Designing a nanobody against a Fibrobacter cold shock domain

The target is a cold shock domain-containing protein from Fibrobacter sp. The site is a face of strands and loops, edged by a short helix, where aromatic and aliphatic side chains lie among charged ones.

Target sequence: MPSGRVRFFNDIIGSGFIESECEPGVIRFSYRDISKTGYRIVNEGQRVAFKLLRTERGPVAVEIIPEADQQ

Starting binder, a nanobody of 121 residues: QVQLQESGGGLVQAGGSLRLSCAASGRLSSFHLVGWYRQAPGKERELVATIDYRGKTFYADSVRGRFTIARDNAKNTVYLQMNSLNPEDTAVYYCNAETVNRRTGEEYDYWGQGTQVTVSS

Modelled complex:
Amino acid sequence: MPSGRVRFFNDIIGSGFIESECEPGVIRFSYRDISKTGYRIVNEGQRVAFKLLRTERGPVAVEIIPEADQQ
Amino acid sequence: QVQLQESGGGLVQAGGSLRLSCAASGRLSSFHLVGWYRQAPGKERELVATIDYRGKTFYADSVRGRFTIARDNAKNTVYLQMNSLNPEDTAVYYCNAETVNRRTGEEYDYWGQGTQVTVSS
């Protein structure tokens, strides 16, 4: 399961970008794809696990699981 | 419905500069995040730069220090100034504008048709 860090997130916009440990560049995500498991809040710099979907408009992250700071 | 139209692409020598423009048919100030993406042949579309409604910018690491995004709400236009171009910057560049209502989950996401940028060695 890919992991990365949130490089950009604006809570009013509800979208952001994750820097993946598995590939160069950043991966787009919507807050709607943050999992209900654990914390439902992500902050810039926070580590997350996610599922990578490849779409016609580039990769997106779904099923995002924040890795709480207790890690 | 919002229409986005890119312009300013073309052929440029390595080391050169180019300025892209994206004109919106609706009010650009109504979008919380606007930006530029690019897609080279055989590759996935990737983020280049974004600017939010407050003026906060974010750049892909590959373009940091070389590209500058700016928004002119009075002209309903977003710009991408591209300096120190190299052949790896060759791609179709797409303008994107989005807004999201977090309370309802509604997302509005508009894309232009793209403009080709070709950097020759």
């Amino acid at each position: 399961m890919p992991s990365g860090r949130v490089r950009f997130f604006n809570d009013i916009i509800g979208s952001g970008f994750i820097e993946s440990e598995c590939e160069p560049g950043v991966i787009r995500f919507s807050y709607r794809d943050i999992s209900k498991t654990g914390y439902r809040i992500v902050n810039e710099g926070q580590r997350v696990a996610f599922k990578l979907l490849r779409t016609e408009r580039g990769p997106v992250a779904v099923e995002i699981i924040p890795e709480a700071d207790q890690q | 419905q919002v229409q986005l139209q890119e312009s300013g692409g073309g052929l440029v020598q390595a080391g050169g500069s180019l300025r892209l423009s994206c004109a919106a048919s609706g009010r650009l100030s109504s979008f919380h995040l606007v930006g530029w993406y690019r897609q080279a042949p055989g590759k996935e579309r990737e983020l280049v730069a974004t600017i939010d409604y407050r003026g906060k910018t974010f750049y892909a690491d590959s373009v940091r220090g070389r590209f500058t995004i700016a928004r002119d709400n009075a002209k309903n236009t977003v710009y991408l100034q591209m300096n120190s171009l190299n052949p790896e910057d060759t791609a179709v560049y797409y303008c994107n504008a989005e807004t999201v209502n977090r309370r309802t989950g509604e997302e509005y996401d508009y894309w232009g048709q793209g403009t080709q940028v070709t950097v020759s060695s």

All structures and outcomes here are computer predictions, with no lab measurement behind them. Numbering runs sequentially along each chain rather than following an antibody scheme. Each trial changes the binder and is compared with the reference, the best design up to that point.

1. Would you expect Phe58Leu, in CDR2, to help the binder engage the target? The phenylalanine rests against target Arg7, Phe8, Phe17 and Val26. Yes, it is predicted to help, and this design becomes the reference. Leucine gives up Val26 but keeps the other partners, so a smaller hydrophobic group may fit more comfortably beside the target's rings.

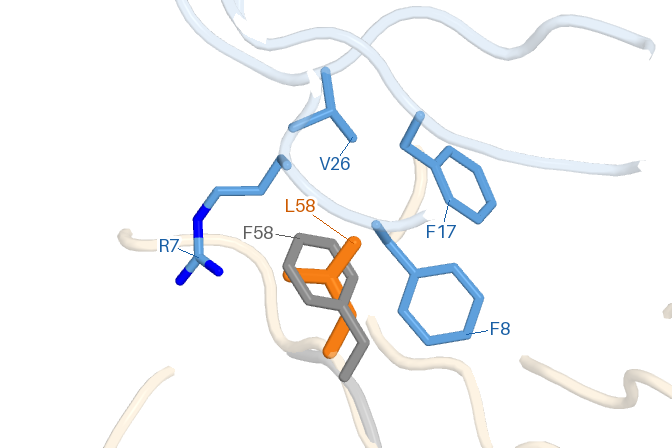
Phe58Leu beside target Arg7, Phe8, Phe17 and Val26, with the old side chain gray, the new one orange and target residues blue. Only one of the repeated predictions is pictured each time, with dashes for its possible hydrogen bonds; the text goes by what most predictions agree on, which may be fewer bonds.

2. What would you anticipate from Arg102Lys? This CDR3 arginine touches target Asp11 and Ile12 and hydrogen-bonds to the Asp11 backbone. Predicted binding is essentially unchanged, so the reference stays. Lysine finds no lasting partner, which suggests that the arginine's contacts contribute little.

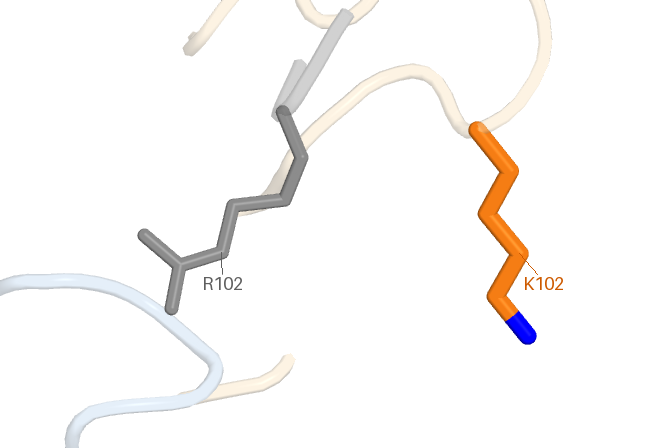
Arg102Lys, with the old binder laid onto the new pose and no target residue near enough to draw.

3. What happens to affinity when Glu107Tyr enters CDR3? The glutamate hydrogen-bonds to target Ser30 and lies against Arg32. Computed affinity holds steady, and the change is not kept. Tyrosine still meets Arg32 and bonds to target Arg28 instead. Binder His32, Tyr37 and Glu98 gain packing while binder Arg102 loses its backbone bond, so gains and losses may cancel.

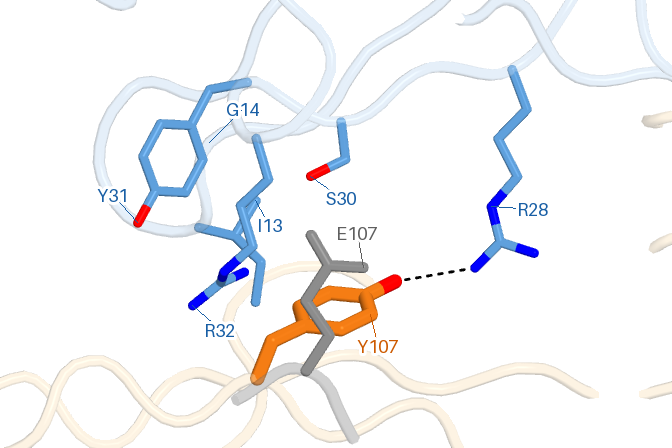
Glu107Tyr among target Arg28, Ser30, Tyr31 and Arg32.

4. Would Glu98Asp disrupt binding? This CDR3 glutamate forms a hydrogen bond with target Ser15 and a salt bridge with Arg28. No, modelled binding looks undisturbed, and the reference stands. Aspartate preserves both interactions, although binder Glu107 lets go of target Ser30. The two acids appear interchangeable here.

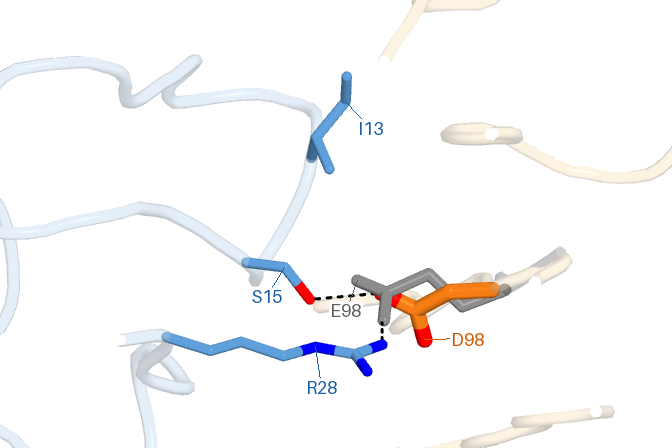
Glu98Asp near target Ile13, Ser15 and Arg28.

5. Would you expect His32Asn + Val34Ala + Glu98Gln to help? In CDR1, His32 leans on target Ile13 and Val34 has no regular target partner, while Glu98 pairs with target Ser15 and Arg28. Yes, the set is predicted to help, and it becomes the reference. Asn32 stays on Ile13, Ala34 remains out of contact, and Gln98 keeps the Ser15 bond without the salt bridge. Binder Arg102 and Glu107 also shed contacts. These losses do not explain the gain, and no single change can take the credit.

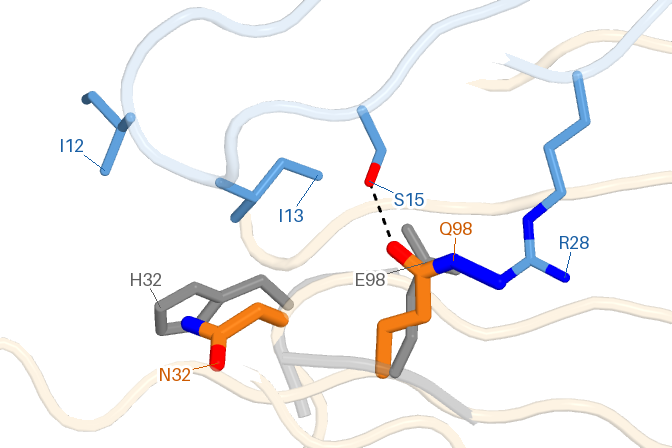
Glu98Gln and His32Asn with target Ile12, Ile13, Ser15 and Arg28.

6. If you tried Arg102Ser, what would you anticipate? In the current reference, this arginine has no persistent contact with the target. The prediction is essentially no change, and arginine stays. Serine makes no lasting contact either. As with lysine, the result suggests that little depends on this side chain.

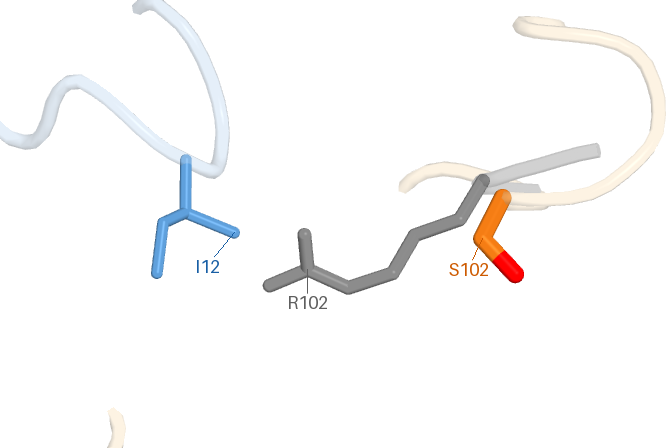
Arg102Ser near target Ile12.

7. What does Asp52Ile do to affinity? The CDR2 aspartate sits against target Phe8 and hydrogen-bonds to Asn10. Predicted affinity falls sharply, and the change is discarded. Isoleucine still touches Phe8 but cannot bond to Asn10. Binder Leu58 also leaves Phe8, while Glu107 gains target Tyr31. The likely cost is a lost polar anchor, together with disturbed packing around the ring.

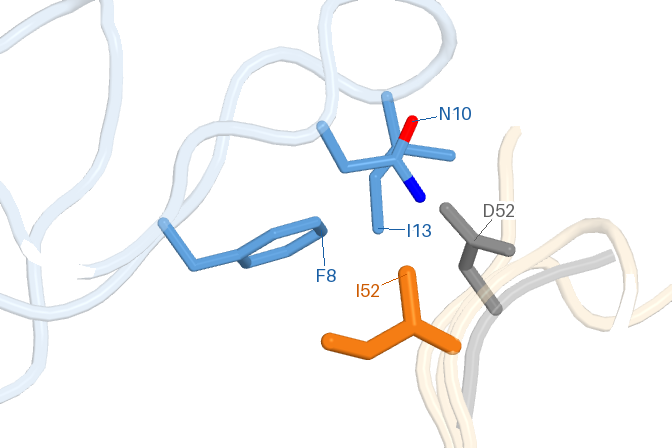
Asp52Ile with target Phe8, Asn10 and Ile13.

8. Would Thr50Leu, also in CDR2, disrupt binding? The threonine lies against target Phe17. Yes, binding is predicted to weaken, so threonine stays. Leucine reaches both Phe8 and Phe17, but touching more does not guarantee a better fit. The larger side chain may crowd this aromatic patch.

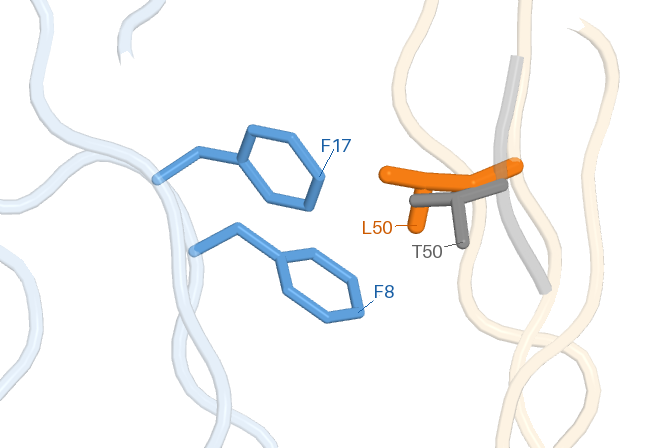
Thr50Leu against target Phe8 and Phe17.

9. Would you expect Asn96Trp to help engagement? This asparagine, at the base of CDR3, only grazes target Arg28. No, it is expected to hinder engagement and is dropped. Tryptophan settles against target Phe17, and binder Glu107 regains its bond to Ser30. Those additions do not account for the decline, though the bulky ring may be hard to accommodate.

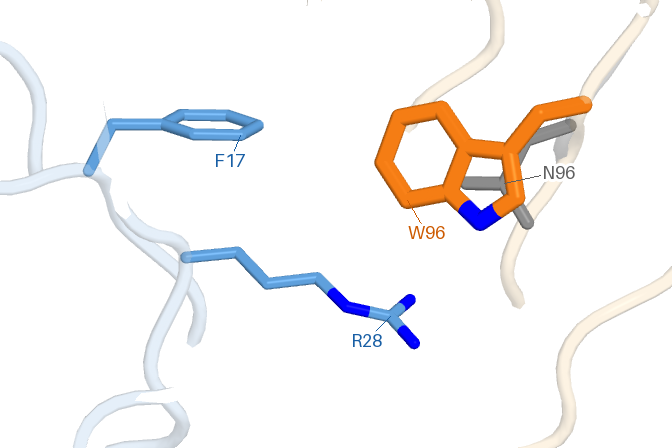
Asn96Trp near target Phe17 and Arg28.

10. What outcome would you anticipate for Gln98Val? The glutamine hydrogen-bonds to target Ser15. A decline is predicted, and the reference is unchanged. Valine merely brushes target Ile13, Ser15 and Arg28, and its side chain cannot hydrogen-bond. New bonds from binder Asn96, Gly105 and Glu107 to target Arg28, Tyr31 and Ser15, respectively, apparently fail to compensate.

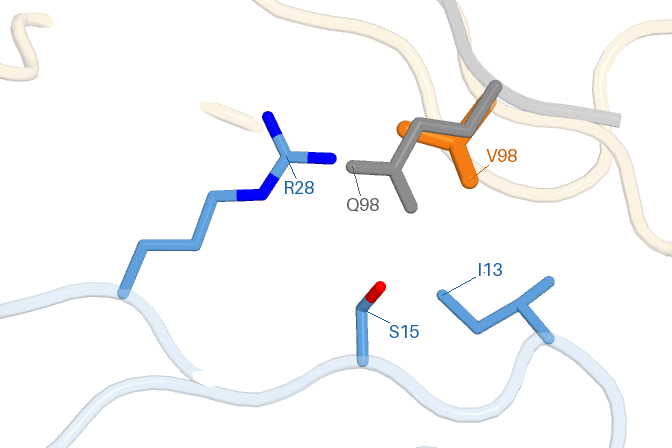
Gln98Val with target Ile13, Ser15 and Arg28.

11. What happens to affinity with Asp109Tyr? This CDR3 aspartate forms a salt bridge with target Arg28. Computed affinity falls, so aspartate is retained. Tyrosine only skims target Ser15 and Ser30, although binder Glu107 recovers its Ser30 bond. Removing the arginine's negative partner is the probable cause.

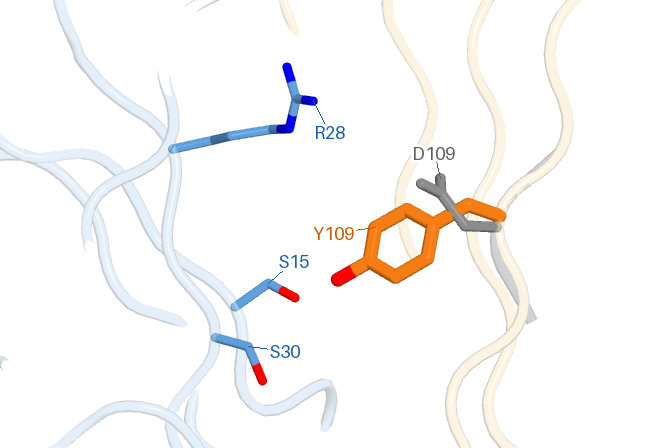
Asp109Tyr near target Ser15, Arg28 and Ser30.

12. Would Gln98Asp disrupt binding? The glutamine's partner is still target Ser15. Yes, modelled binding suffers, and glutamine stays. Aspartate keeps that bond and restores the Arg28 salt bridge, while binder Arg102 picks up target Ile12, Tyr31 and Tyr39. The contacts alone would not suggest a loss. Aspartate matches glutamate in trial 4 but trails glutamine here, hinting that a neutral group suits this spot.

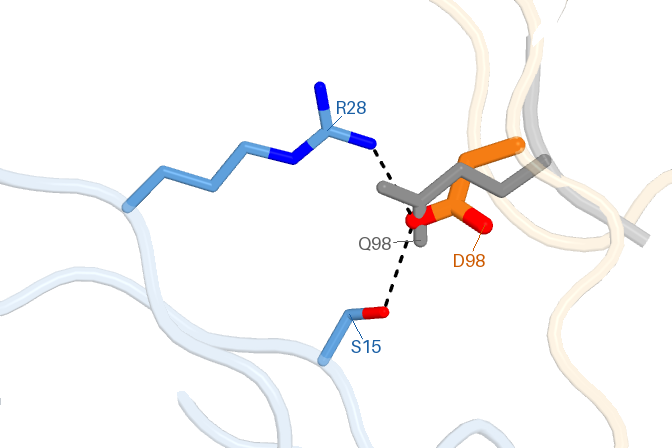
Gln98Asp beside target Ser15 and Arg28.

13. Would you expect Val100Ala to help? In the reference, this CDR3 valine makes only glancing contact with target Ile12. No, predicted engagement seems unaffected, and the change is not adopted. Alanine sits against target Ile13, and binder Arg102 gains the Asp11 backbone, Gly14 and Tyr31. Valine's extra bulk seems dispensable.

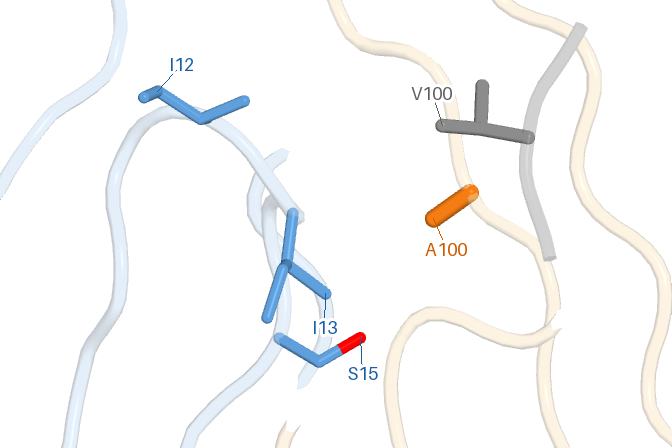
Val100Ala with target Ile12, Ile13 and Ser15.

14. If you tried Leu33Tyr + Arg102Asp + Asp109Leu, what would you anticipate? Leu33 in CDR1 rests on target Phe8, Arg102 has no stable partner, and Asp109 pairs with target Arg28. A large decline is predicted, and the set is rejected. The complex cannot be placed reliably, so there are no new contacts to interpret. Leucine cannot form the Arg28 salt bridge, which may contribute, as in trial 11, but the other changes could share the blame.

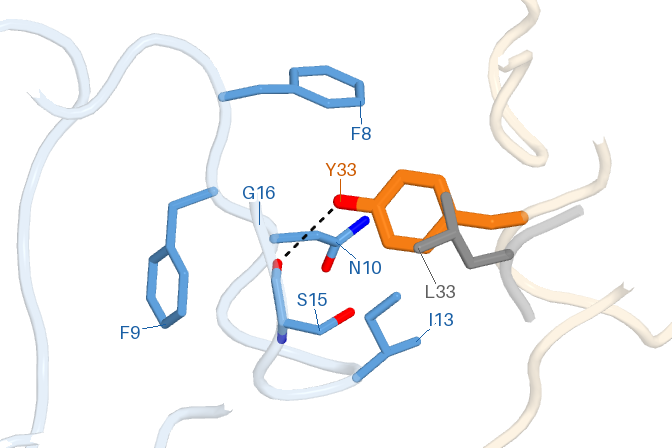
Leu33Tyr with target Phe8, Phe9, Asn10, Ile13, Ser15 and Gly16.

15. What happens to affinity when Tyr53Ser is introduced? This CDR2 tyrosine lies against target Ile12. Predicted affinity rises, and the design becomes the reference. Serine hardly reaches Ile12, so direct contact does not explain the gain. Removing the ring may let CDR2 settle better against the target loop.

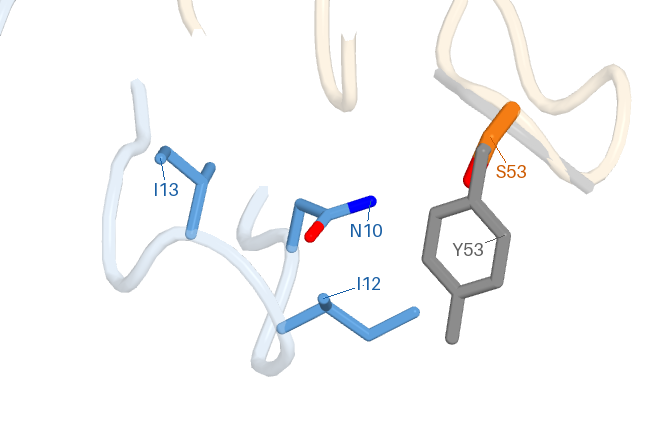
Tyr53Ser near target Asn10, Ile12 and Ile13.

16. Would Leu33Tyr + Arg54Met + Lys56Arg disrupt binding? Leu33 touches target Phe8. In CDR2, Arg54 forms a salt bridge with target Asp11 and touches Ile12, while Lys56 lies on target Phe8, bonds to the Phe9 backbone and pairs with target Glu44. Yes, binding is predicted to weaken, and the reference stays. Tyr33 bonds to the target backbone at Phe8 and Ser15 and packs widely, but Met54 loses its partners and Arg56 keeps only Phe8. The binder shifts, bringing its Val100 onto target Gly14 and Ser15 and drawing its Tyr37 and Thr50 off Phe17 and Phe8. The lost salt bridges may matter, though no change is isolated.

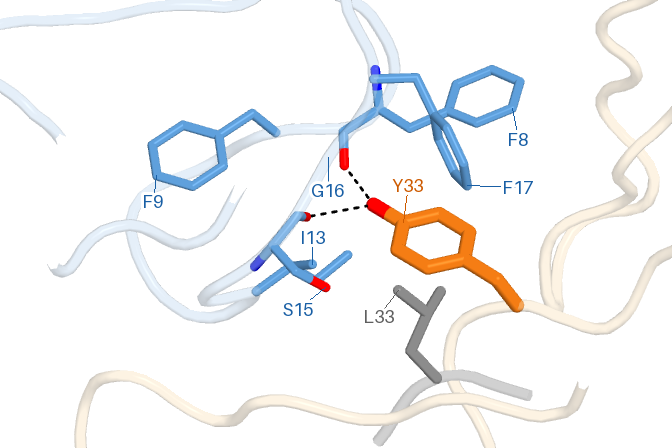
Leu33Tyr among target Phe8, Phe9, Ile13, Ser15, Gly16 and Phe17.

17. Would you expect Gln98Asn to help? The glutamine now touches target Ile13 as well as bonding to Ser15. No, it is expected to hinder engagement and is set aside. Asparagine keeps the bond but loses Ile13. Binder Leu33, Val100 and Arg102 gain contacts, while Tyr37, Thr50 and Lys56 lose some at target Phe17, Phe8 and Phe9. Since valine and aspartate also trail glutamine, its combination of reach and neutral polarity probably matters.

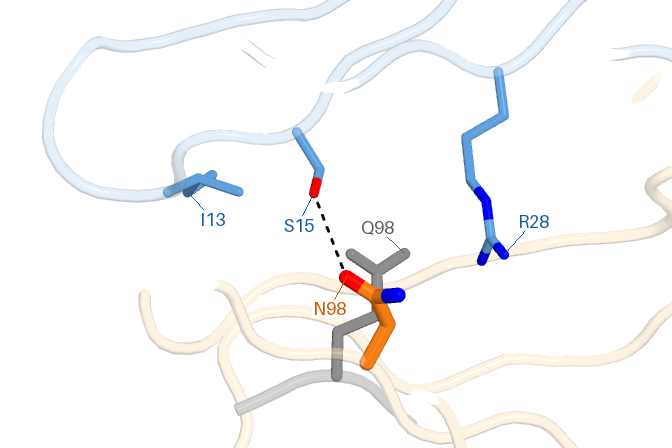
Gln98Asn with target Ile13, Ser15 and Arg28.

18. What would you anticipate from Asn32Tyr + Arg54Asn + Leu58Phe? Asn32 touches target Ile13, Arg54 holds target Asp11 and Ile12, and Leu58 meets target Arg7, Phe8 and Phe17. The prediction is a decline, so none is kept. Tyr32 adds Ile12, Asn54 loses its partners, and Phe58 trades Phe17 for Val26. Binder Lys56 also loses its bond to the Phe9 backbone. Reversing trial 1 and breaking the Asp11 salt bridge are both plausible causes, but their effects cannot be separated.

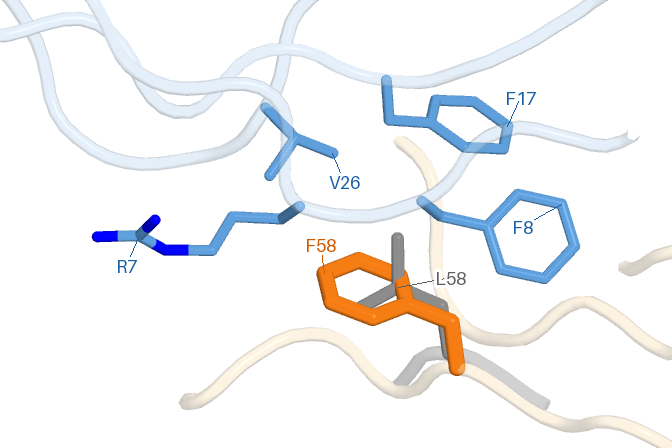
Leu58Phe beside target Arg7, Phe8, Phe17 and Val26.

19. What does Ser53Leu do to affinity? The serine only brushes target Ile12. Modelled affinity holds steady, and serine stays. Leucine makes no lasting target contact. Its tolerance suggests that tyrosine's drawback lies in its large ring rather than in hydrophobicity.

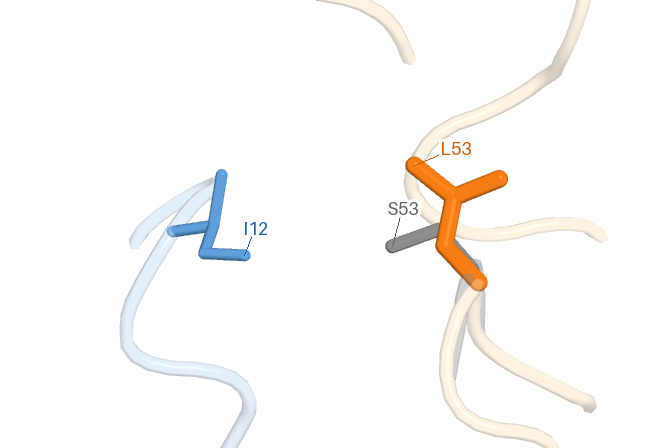
Ser53Leu near target Ile12.

The best design overall comes from trial 15 and carries His32Asn + Val34Ala + Tyr53Ser + Phe58Leu + Glu98Gln. It is predicted to bind far better than the starting nanobody, and its interface is modelled with confidence.

Final sequence: QVQLQESGGGLVQAGGSLRLSCAASGRLSSFNLAGWYRQAPGKERELVATIDSRGKTLYADSVRGRFTIARDNAKNTVYLQMNSLNPEDTAVYYCNAQTVNRRTGEEYDYWGQGTQVTVSS

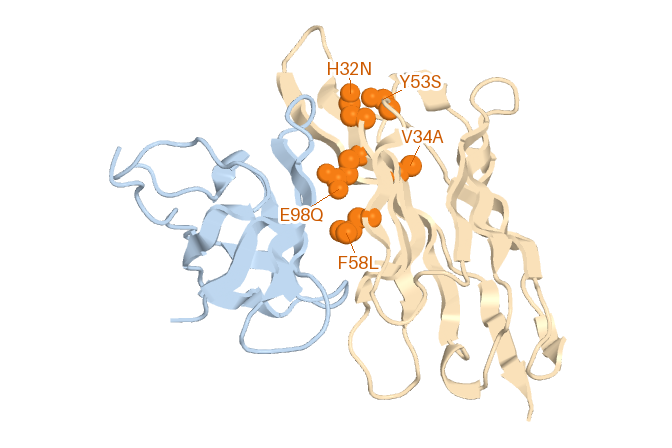
The whole final complex, with the target pale blue, the binder pale orange and side chains that differ from the start as orange spheres.

What does this target want from a binder? The predictions favor modestly sized side chains over target Phe8 and Phe17, which binder Leu33, Tyr37, Leu47, Thr50 and Leu58 cover. Leucine is preferred to phenylalanine at 58, and threonine to leucine at 50.

Around that patch, they favor well-placed polar groups: binder Asp52 for target Asn10, Gln98 for Ser15 and Ile13, and Asp109 for Arg28. Binder Arg54 and Lys56, paired with target Asp11 and Glu44, also look worth keeping, although they are changed only in combinations. Framework contacts with target Arg54, Arg57 and Pro59 remain untested.

Binder positions 100, 102 and 107 tolerate the single changes tried, and 53 accepts serine or leucine. The predictions argue against large rings at 53 and 96, shorter side chains at 98, and hydrophobic replacements for the aspartates at 52 and 109. Extra contacts alone are a poor guide to stronger predicted binding.